# A two-helix minibinder against PTS sugar transporter subunit IIA

A phenylalanine sits on a loop of the Clostridium PTS sugar transporter subunit IIA, between a leucine and two glycines. That loop and the helix after it form the site for a 67-residue minibinder.

Target sequence: MYKILMVSHSALCTGVLEGAKMILGDVRGVECISLTEEGVEKFSDELNKKLLEIKDDKDGILVLADLFGGSPFNRALMESINDPRIKIITGVNLPMLIEAVMNIDSNLEEVYDNILNAGIEGIKTNKITKCDIEDE

Starting binder: SSEEIQRKAQEIRKALIEGTEQAIEEYEEAMASGEISEEEAKARLERALDESFERYVRQARELKRQQ

The two are predicted to dock like this:
């Protein structure tokens, strides 16, 4: 099974994890690292330590980040250059995390796009649009 | 004006995405060409990513002050 590592500004990743736990109950294989006021260098050190602690597993490491181009993502990108286990998705939300957790025993390369798409497809509006093609 | 703020907000958001994508593209080109070392290519990538985000934060804060 792959490992899930969420990285974000502040407690955003912790909130998404707590939301997933509320819906699914116990959640395994997910860890959070928050960029805090302690700074980017401390965040980078914590990220590196977590990556070294993860058992060398051919199933991979899925990094879910809050903001494309933000410091949590940028540091994870730098780590991914020398660590082929790492795959990254940004714009983490609750549907994305749930999809990742539900597929944790699958091959990461096979489910990577499904996890991305779950995040995208989970974003809707309250607009109700009639589709006349189907009914008339 | 509200319209100017909306336009600038969109520009700042798009600039972060484009700046990040450009930094990555330049890294990939450097690695493919082999004209500089992997260590130098990584150092350039890191600098470009940091500069892109610092610019984004600065611009976002400045736009917020105009409200």
């Amino acid at each position: 099974m792959y490992k899930i590592l969420m990285v974000s500004h502040s407690a955003l990743c912790t909130g998404v994890l707590e939301g997933a736990k509320m819906i699914l109950g116990d959640v395994r294989g997910v860890e959070c690292i928050s960029l805090t006021e302690e700074g980017v260098e401390k965040f980078s050190d914590e990220l590196n330590k977590k990556l070294l602690e993860i058992k060398d597993d051919k199933d991979g490491i899925l990094v879910l980040a809050d903001l494309f181009g933000g410091s949590p993502f940028n540091r994870a990108l730098m780590e991914s250059i020398n660590d082929p286990r790492i795959k990254i998705i940004t714009g983490v939300n609750l549907p994305m995390l749930i999809e990742a957790v539900m597929n944790i025993d699958s091959n990461l390369e096979e489910v990577y796009d499904n996890i991305l798409n779950a995040g995208i497809e989970g974003i809707k509006t309250n607009k109700i649009t009639k589709c006349d093609i189907e009914d008339e | 004006s509200s319209e100017e703020i909306q336009r600038k907000a969109q520009e700042i958001r798009k600039a972060l995405i484009e700046g990040t994508e450009q930094a990555i593209e330049e890294y990939e080109e450097a690695m493919a060409s082999g004209e500089i070392s992997e260590e130098e290519a990584k150092a350039r990538l890191e600098r470009a990513l940091d500069e892109s985000f610092e610019r984004y934060v600065r611009q976002a804060r400045e736009l917020k002050r105009q409200q």

All structures and binding outcomes here are computational estimates, and none has been measured.

At the start, the binder's first helix meets the target's Leu67, Phe68 and Gly69 through Leu16, Ile17, Thr20 and Glu21, while its Ile24 and Tyr27 reach target Leu77 and Ile81. On the binder's second helix, Lys42, Leu45, Leu49 and Phe53 lie along the target from Asn82 back to Gly70, and Glu46 and Asp50 form salt bridges with target Arg75.

Each round alters the parent sequence, meaning the best design so far. Changed residues always belong to the binder.

## Round 1: Ile17→Leu/Glu46→Tyr

Is Ile17→Leu/Glu46→Tyr beneficial, detrimental or neutral?

Prediction: Detrimental, so the parent stays.

Leu17 keeps the contact with target Phe68. Tyr46 still lies against target Met78, but trades the salt bridge to target Arg75 for packing and a hydrogen bond, and also bonds to target Glu41. The added contacts bring no net gain, and either change could be responsible.

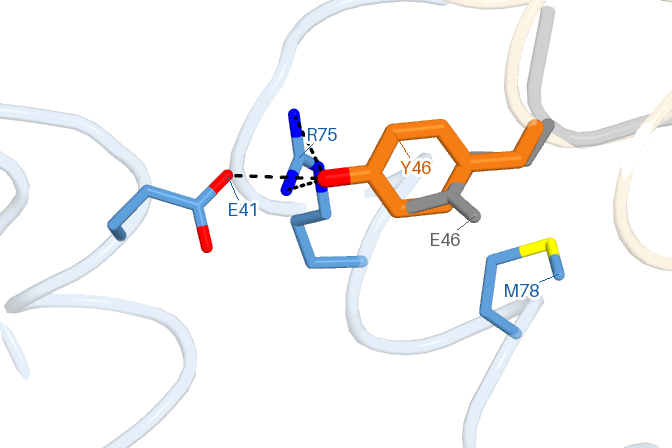
Glu46→Tyr beside target Glu41, Arg75 and Met78, with the old side chain gray, the new one orange and target residues blue. Here and below, any dashes link polar atoms that lie close in one sampled model; the description keeps to bonds found in a majority of the models.

## Round 2: Glu38→Ala/Leu45→Val

Does Glu38→Ala/Leu45→Val improve binding?

Prediction: No, it is a regression.

Ala38 gives up a faint contact with target Asn82. Val45 still touches target Met78, though a shorter side chain may cover it less well. Binder Lys42 gains Met78 but loses its hydrogen bond to Asn82, and binder Leu49 leaves target Leu77.

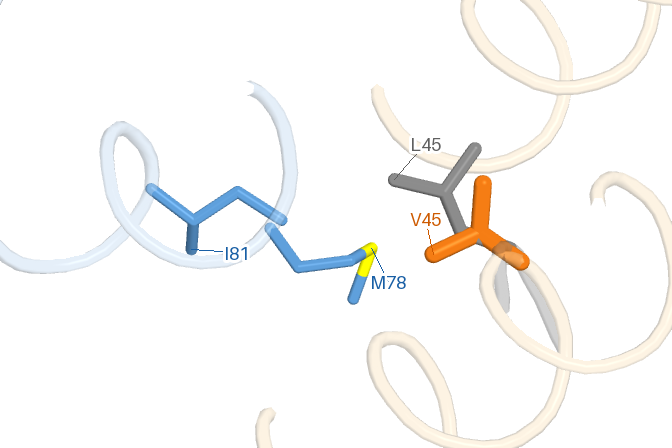
Leu45→Val with target Met78 and Ile81.

## Round 3: Lys42→Ile/Ser52→Asn

Where does Lys42→Ile/Ser52→Asn land relative to the parent sequence?

Prediction: On par, and the parent is kept.

Ile42 rests on target Ile81 as the lysine did, but cannot hydrogen-bond to target Asn82, suggesting that this bond is dispensable. Position 52 has no lasting target contact in either form.

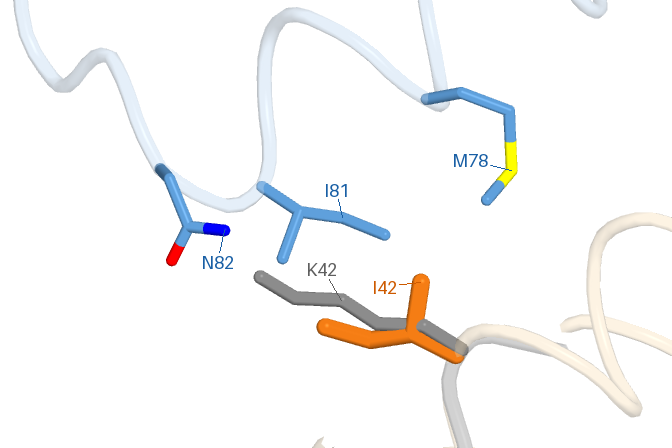
Lys42→Ile with target Met78, Ile81 and Asn82.

## Round 4: Leu16→Phe/Glu46→Ser

Imagine a binder differing from the parent only by Leu16→Phe/Glu46→Ser. How would its affinity compare?

Prediction: Roughly unchanged, so the parent remains.

Phe16 adds target Phe68 to its contacts with Leu67 and Gly69. Ser46 keeps target Met78, but both binder salt bridges to Arg75 disappear. Either those bridges contribute little or the extra packing offsets their loss.

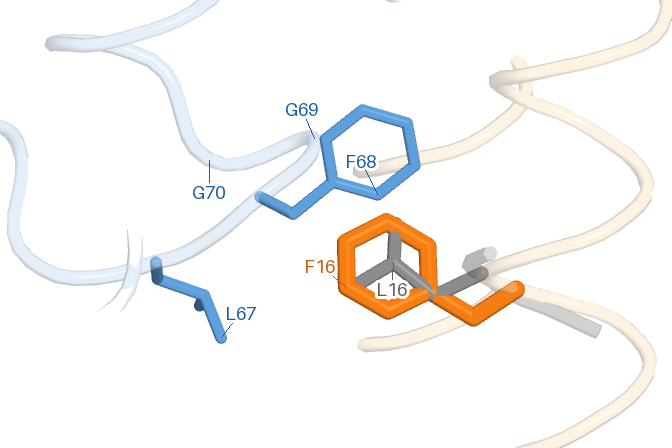
Leu16→Phe with target Leu67, Phe68, Gly69 and Gly70.

## Round 5: Ile17→Val/Glu46→Gln

Does Ile17→Val/Glu46→Gln help or hurt?

Prediction: Neither, and it is not adopted.

The smaller Val17 still reaches target Phe68. Neutral Gln46 stays on target Met78 without the Arg75 salt bridge, and binder Leu49 slips off target Leu77. Position 46 seems not to need a negative charge.

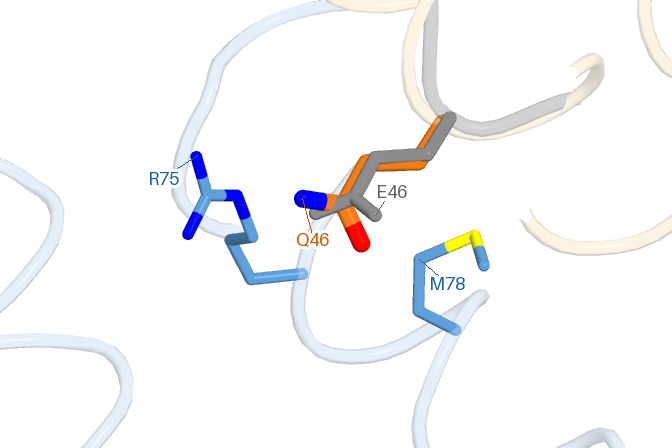
Glu46→Gln with target Arg75 and Met78.

## Round 6: Leu45→Ile/Leu49→Phe

Which label fits Leu45→Ile/Leu49→Phe: beneficial, detrimental or neutral?

Prediction: Strongly detrimental.

In the parent, Leu45 covers target Met78, and Leu49 meets target Asn74 and Leu77. The variant cannot be placed reliably on the target, so its contacts are unknown. Earlier branching at 45 or a rigid ring at 49 may fit poorly against the target helix.

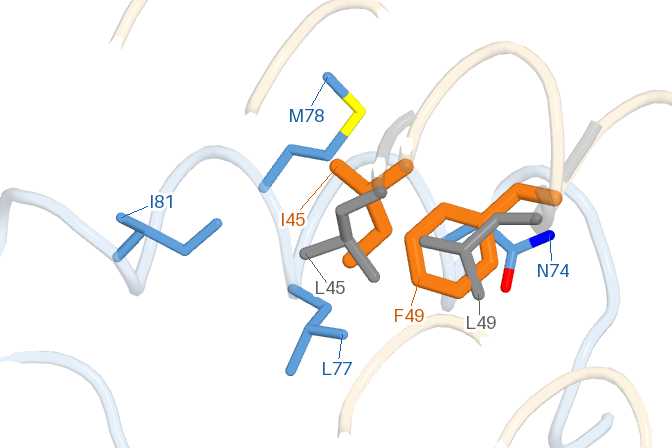
Leu45→Ile/Leu49→Phe with target Asn74, Leu77, Met78 and Ile81.

## Round 7: Tyr27→Lys/Asp50→Glu

Is Tyr27→Lys/Asp50→Glu an improvement?

Prediction: No, a step backward.

Lys27 still touches target Ile81, but offers that nonpolar residue a flexible, charged chain in place of a ring. Glu50 only grazes target Arg75, losing the salt bridge despite keeping its charge. The bond from binder Lys42 to target Asn82 also goes.

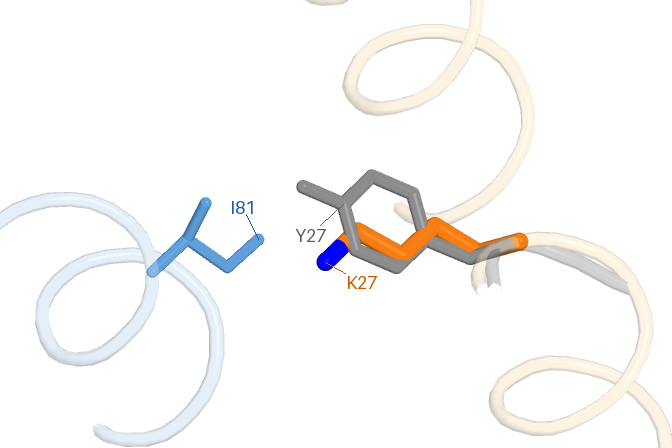
Tyr27→Lys with target Ile81.

## Round 8: Leu16→Phe/Thr20→Ser

Where does Leu16→Phe/Thr20→Ser fall against the parent?

Prediction: Below it.

Phe16 now touches only target Leu67 and Gly69, as leucine did. Ser20 keeps target Phe68 but loses Gly69, and binder Leu49 loses target Leu77. Since Phe16 was tolerated in round 4, threonine's missing methyl is the likelier cause, though it is not tested alone.

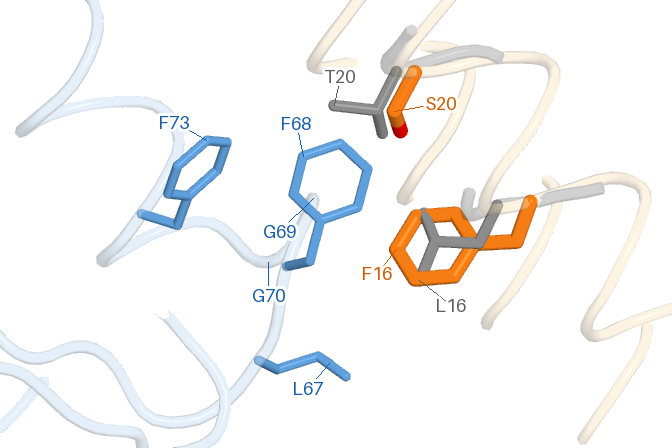
Leu16→Phe/Thr20→Ser with target Leu67, Phe68, Gly69, Gly70 and Phe73.

## Round 9: Tyr27→Leu/Glu38→Asp

Suppose the parent gains only Tyr27→Leu/Glu38→Asp. How would affinity compare?

Prediction: Lower than the parent's.

Leu27 remains against target Ile81, while the shorter Asp38 no longer brushes target Asn82. Binder Lys42 picks up target Met78, and binder Leu49 drops Leu77. Both nonaromatic replacements at 27 accompany declines, hinting that Ile81 suits a broad ring.

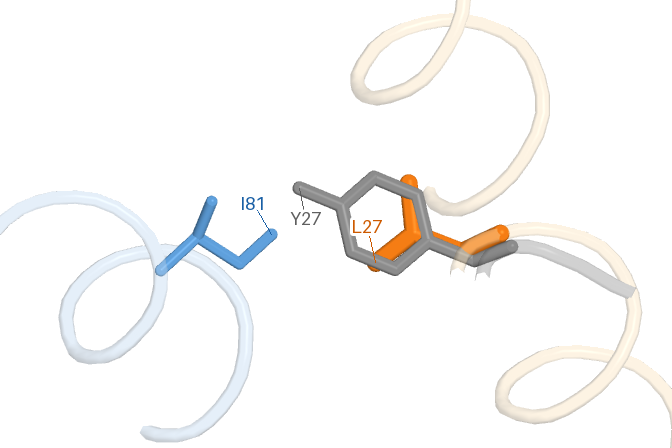
Tyr27→Leu with target Ile81.

## Round 10: Tyr27→Phe/Phe53→Ala

Does Tyr27→Phe/Phe53→Ala help or hurt?

Prediction: It helps, and this becomes the parent sequence.

Phe27 keeps a ring on target Ile81. Where Phe53 pressed on target Gly70, Ala53 lightly touches Gly69, Ser71 and Asn74. Binder Glu38 gains a hydrogen bond to target Asn82, and binder Leu49 gains a backbone hydrogen bond with Asn74 while leaving Leu77. Removing bulk may let the helix settle closer, but the two changes share the credit.

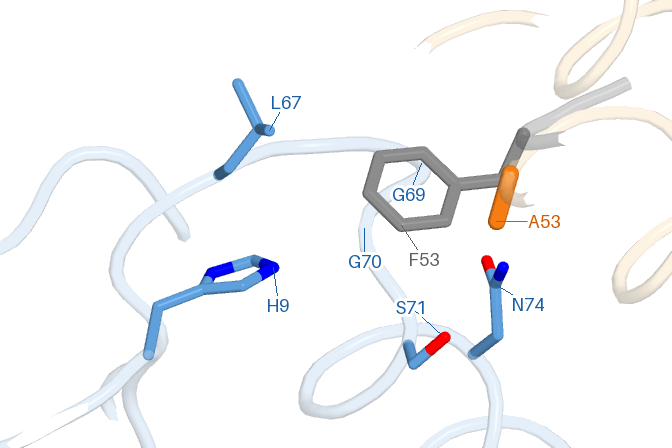
Phe53→Ala with target His9, Leu67, Gly69, Gly70, Ser71 and Asn74.

## Round 11: Leu45→Gly/Tyr56→Glu

Would you call Leu45→Gly/Tyr56→Glu beneficial, detrimental or neutral?

Prediction: Detrimental, by a wide margin.

No dependable bound arrangement emerges. Glycine removes the side chain that covered target Met78 and tends to destabilize helices. Glu56 puts a charge where tyrosine skimmed the nonpolar target Leu67. Either could undermine the interface.

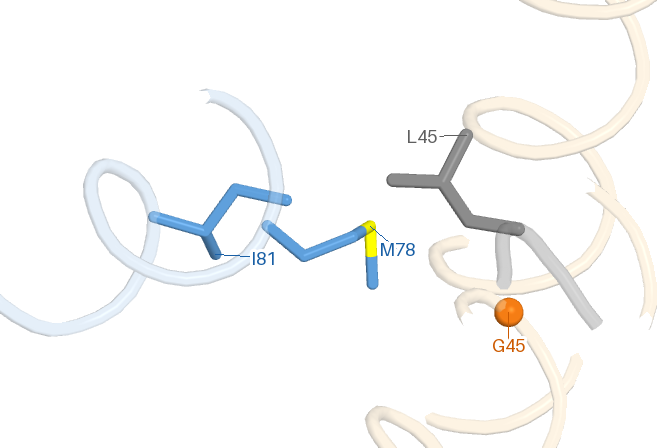
Leu45→Gly with target Met78 and Ile81.

## Round 12: Glu38→Asp/Leu45→Met

Does Glu38→Asp/Leu45→Met bind better than the parent?

Prediction: No, neither better nor worse, so the parent stands.

Asp38 loses the hydrogen bond to target Asn82. Met45 keeps target Met78 and extends to Ile81, so a long, flexible nonpolar chain seems acceptable here. Asp38 being tolerated also shifts suspicion for round 9 toward Leu27.

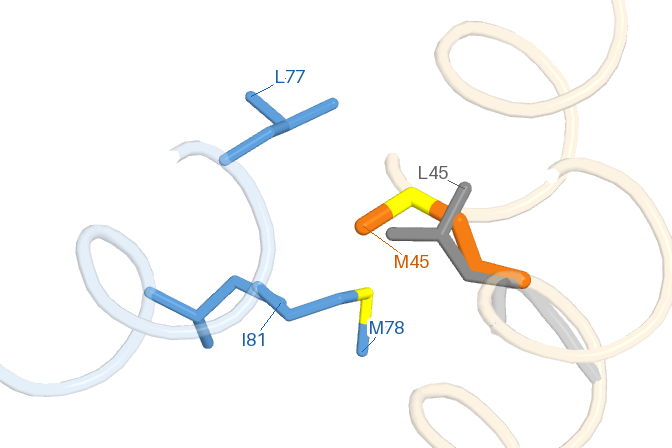
Leu45→Met with target Leu77, Met78 and Ile81.

## Round 13: Leu49→Trp/Asp50→Gln

Where does Leu49→Trp/Asp50→Gln stand relative to the parent?

Prediction: Far below it.

The model finds no trustworthy placement. Leu49 sat close enough to target Asn74 for a backbone hydrogen bond, and tryptophan may be too large there, echoing Phe49. Gln50 also removes the charge that paired with target Arg75.

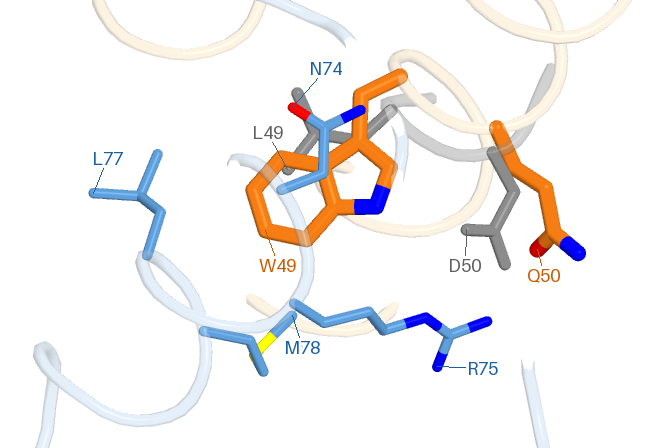
Leu49→Trp/Asp50→Gln with target Asn74, Arg75, Leu77 and Met78.

## Round 14: Glu46→Arg/Leu49→Ile

Picture the parent with only Glu46→Arg/Leu49→Ile. What happens to affinity?

Prediction: It falls.

In this parent, Glu46 simply rests on target Met78. Arg46 keeps that contact and forms a salt bridge with target Glu41, but brings positive charge near target Arg75. Ile49 retains both interactions with target Asn74 and adds Met78. Repulsion or isoleucine's branching could outweigh the gains.

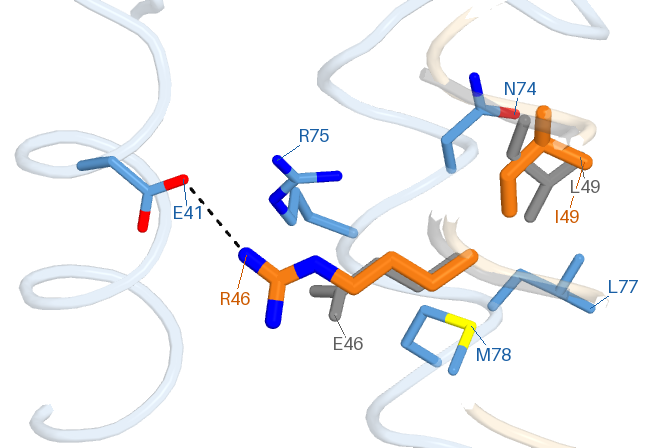
Glu46→Arg/Leu49→Ile with target Glu41, Asn74, Arg75, Leu77 and Met78.

## Round 15: Phe27→Tyr/Leu49→Gln

Does Phe27→Tyr/Leu49→Gln help or hurt?

Prediction: It hurts.

The restored Tyr27 still meets target Ile81, and Gln49 preserves the packing and backbone bond with target Asn74. Binder Glu38 loses its bond to target Asn82. A polar amide may be costly to bury at 49, although the returning hydroxyl at 27 could also matter.

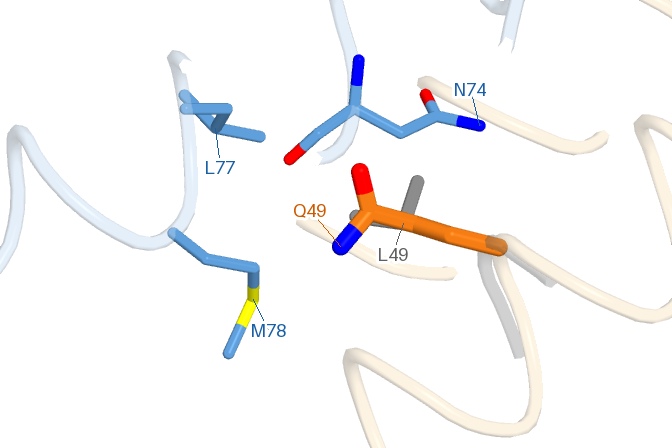
Leu49→Gln with target Asn74, Leu77 and Met78.

## Round 16: Glu18→Asp/Ala60→Asn

Is Glu18→Asp/Ala60→Asn best labelled beneficial, detrimental or neutral?

Prediction: Beneficial, making it the new parent sequence.

Neither position holds a steady contact with the target, before or after. The contacts do not explain this gain, and neither change can be credited separately.

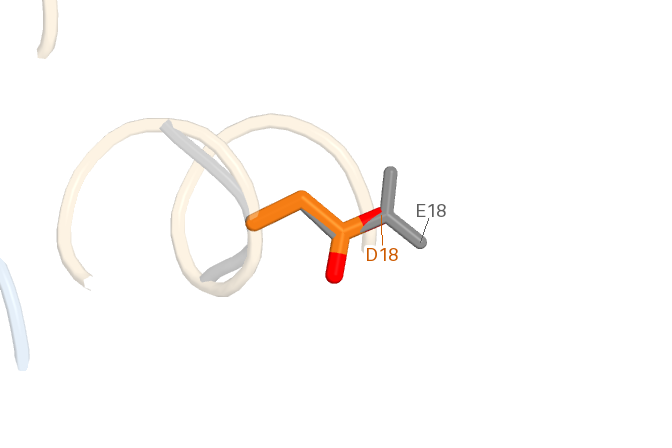
Glu18→Asp, with no target residue close enough to be drawn.

## Round 17: Glu21→Asp/Leu45→Ala

Does Glu21→Asp/Leu45→Ala represent an improvement?

Prediction: No, a regression.

Asp21 still touches target Phe68 and Ala45 still touches target Met78, but both offer less surface. Binder Glu46 moves from Met78 to target Arg75. As with valine and glycine at 45, poorer coverage of Met78 is a plausible cause.

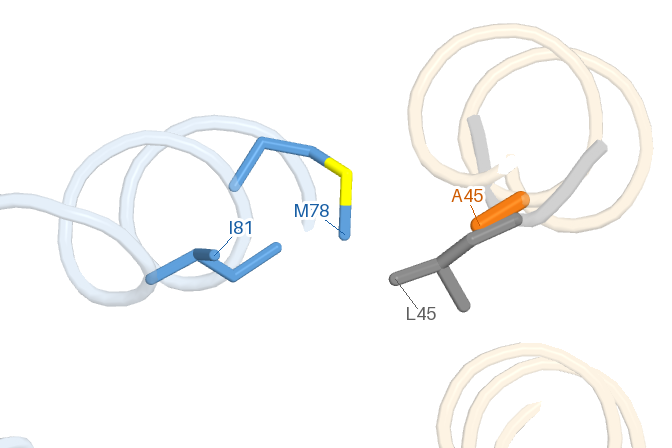
Leu45→Ala with target Met78 and Ile81.

## Round 18: Glu21→Leu/Leu49→Ile

Where does Glu21→Leu/Leu49→Ile land against the parent?

Prediction: Below it.

Leu21 maintains the contact with target Phe68. Ile49 again keeps target Asn74 and adds Met78, while binder Glu46 gains packing on target Arg75. The contacts show no obvious defect, but two declines with Ile49 suggest that leucine's shape fits better.

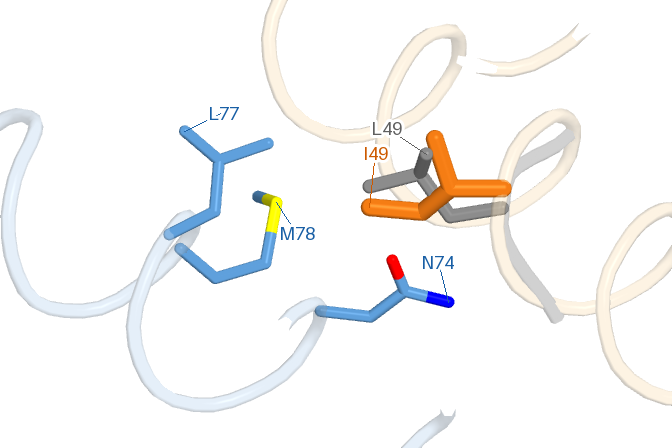
Leu49→Ile with target Asn74, Leu77 and Met78.

## The final design

The best design comes from round 16 and carries Glu18→Asp/Tyr27→Phe/Phe53→Ala/Ala60→Asn. It is predicted to bind far better than the starting binder, with a confidently modelled interface.

Final binder: SSEEIQRKAQEIRKALIDGTEQAIEEFEEAMASGEISEEEAKARLERALDESAERYVRQNRELKRQQ

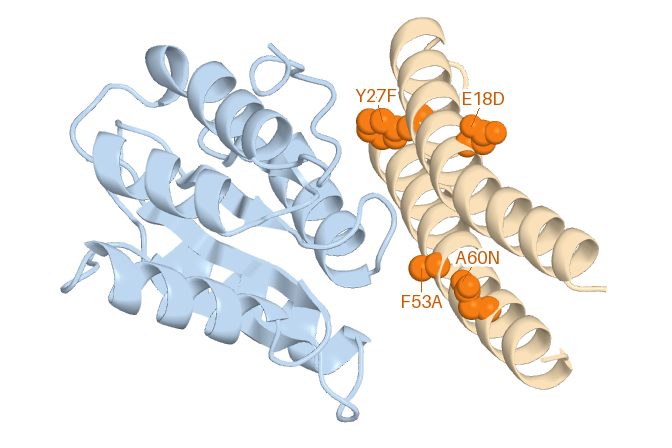
The final complex, with the target pale blue, the binder pale orange and side chains that differ from the start as orange spheres.

## What this target wants

The predictions favor nonpolar side chains of particular shapes along the target helix, although paired changes make each preference an inference. Binder position 45 suits leucine or methionine over target Met78, and 49 suits leucine against Asn74. An aromatic ring at 27 over target Ile81 fares best, as phenylalanine combined with a small alanine at 53.

At the target's Leu67–Gly69 loop, the favored binder keeps Leu16, Ile17, Thr20, Glu21 and Tyr56, with Phe16 and Val17 apparently tolerated. Its Ile24 covers target Leu77 and its Asp50 pairs with Arg75. The hydrogen bonds to target Asn82 and the negative charge at binder position 46 look more negotiable. Asp18 and Asn60 are favored together for no evident interface reason.

The predictions argue against small or beta-branched residues at 45, and against aromatic, beta-branched or polar residues at 49, with the steepest losses in variants carrying a ring at 49 or glycine at 45. More tentatively, they disfavor serine at 20, lysine or leucine at 27, and tyrosine or arginine at 46 beside target Arg75.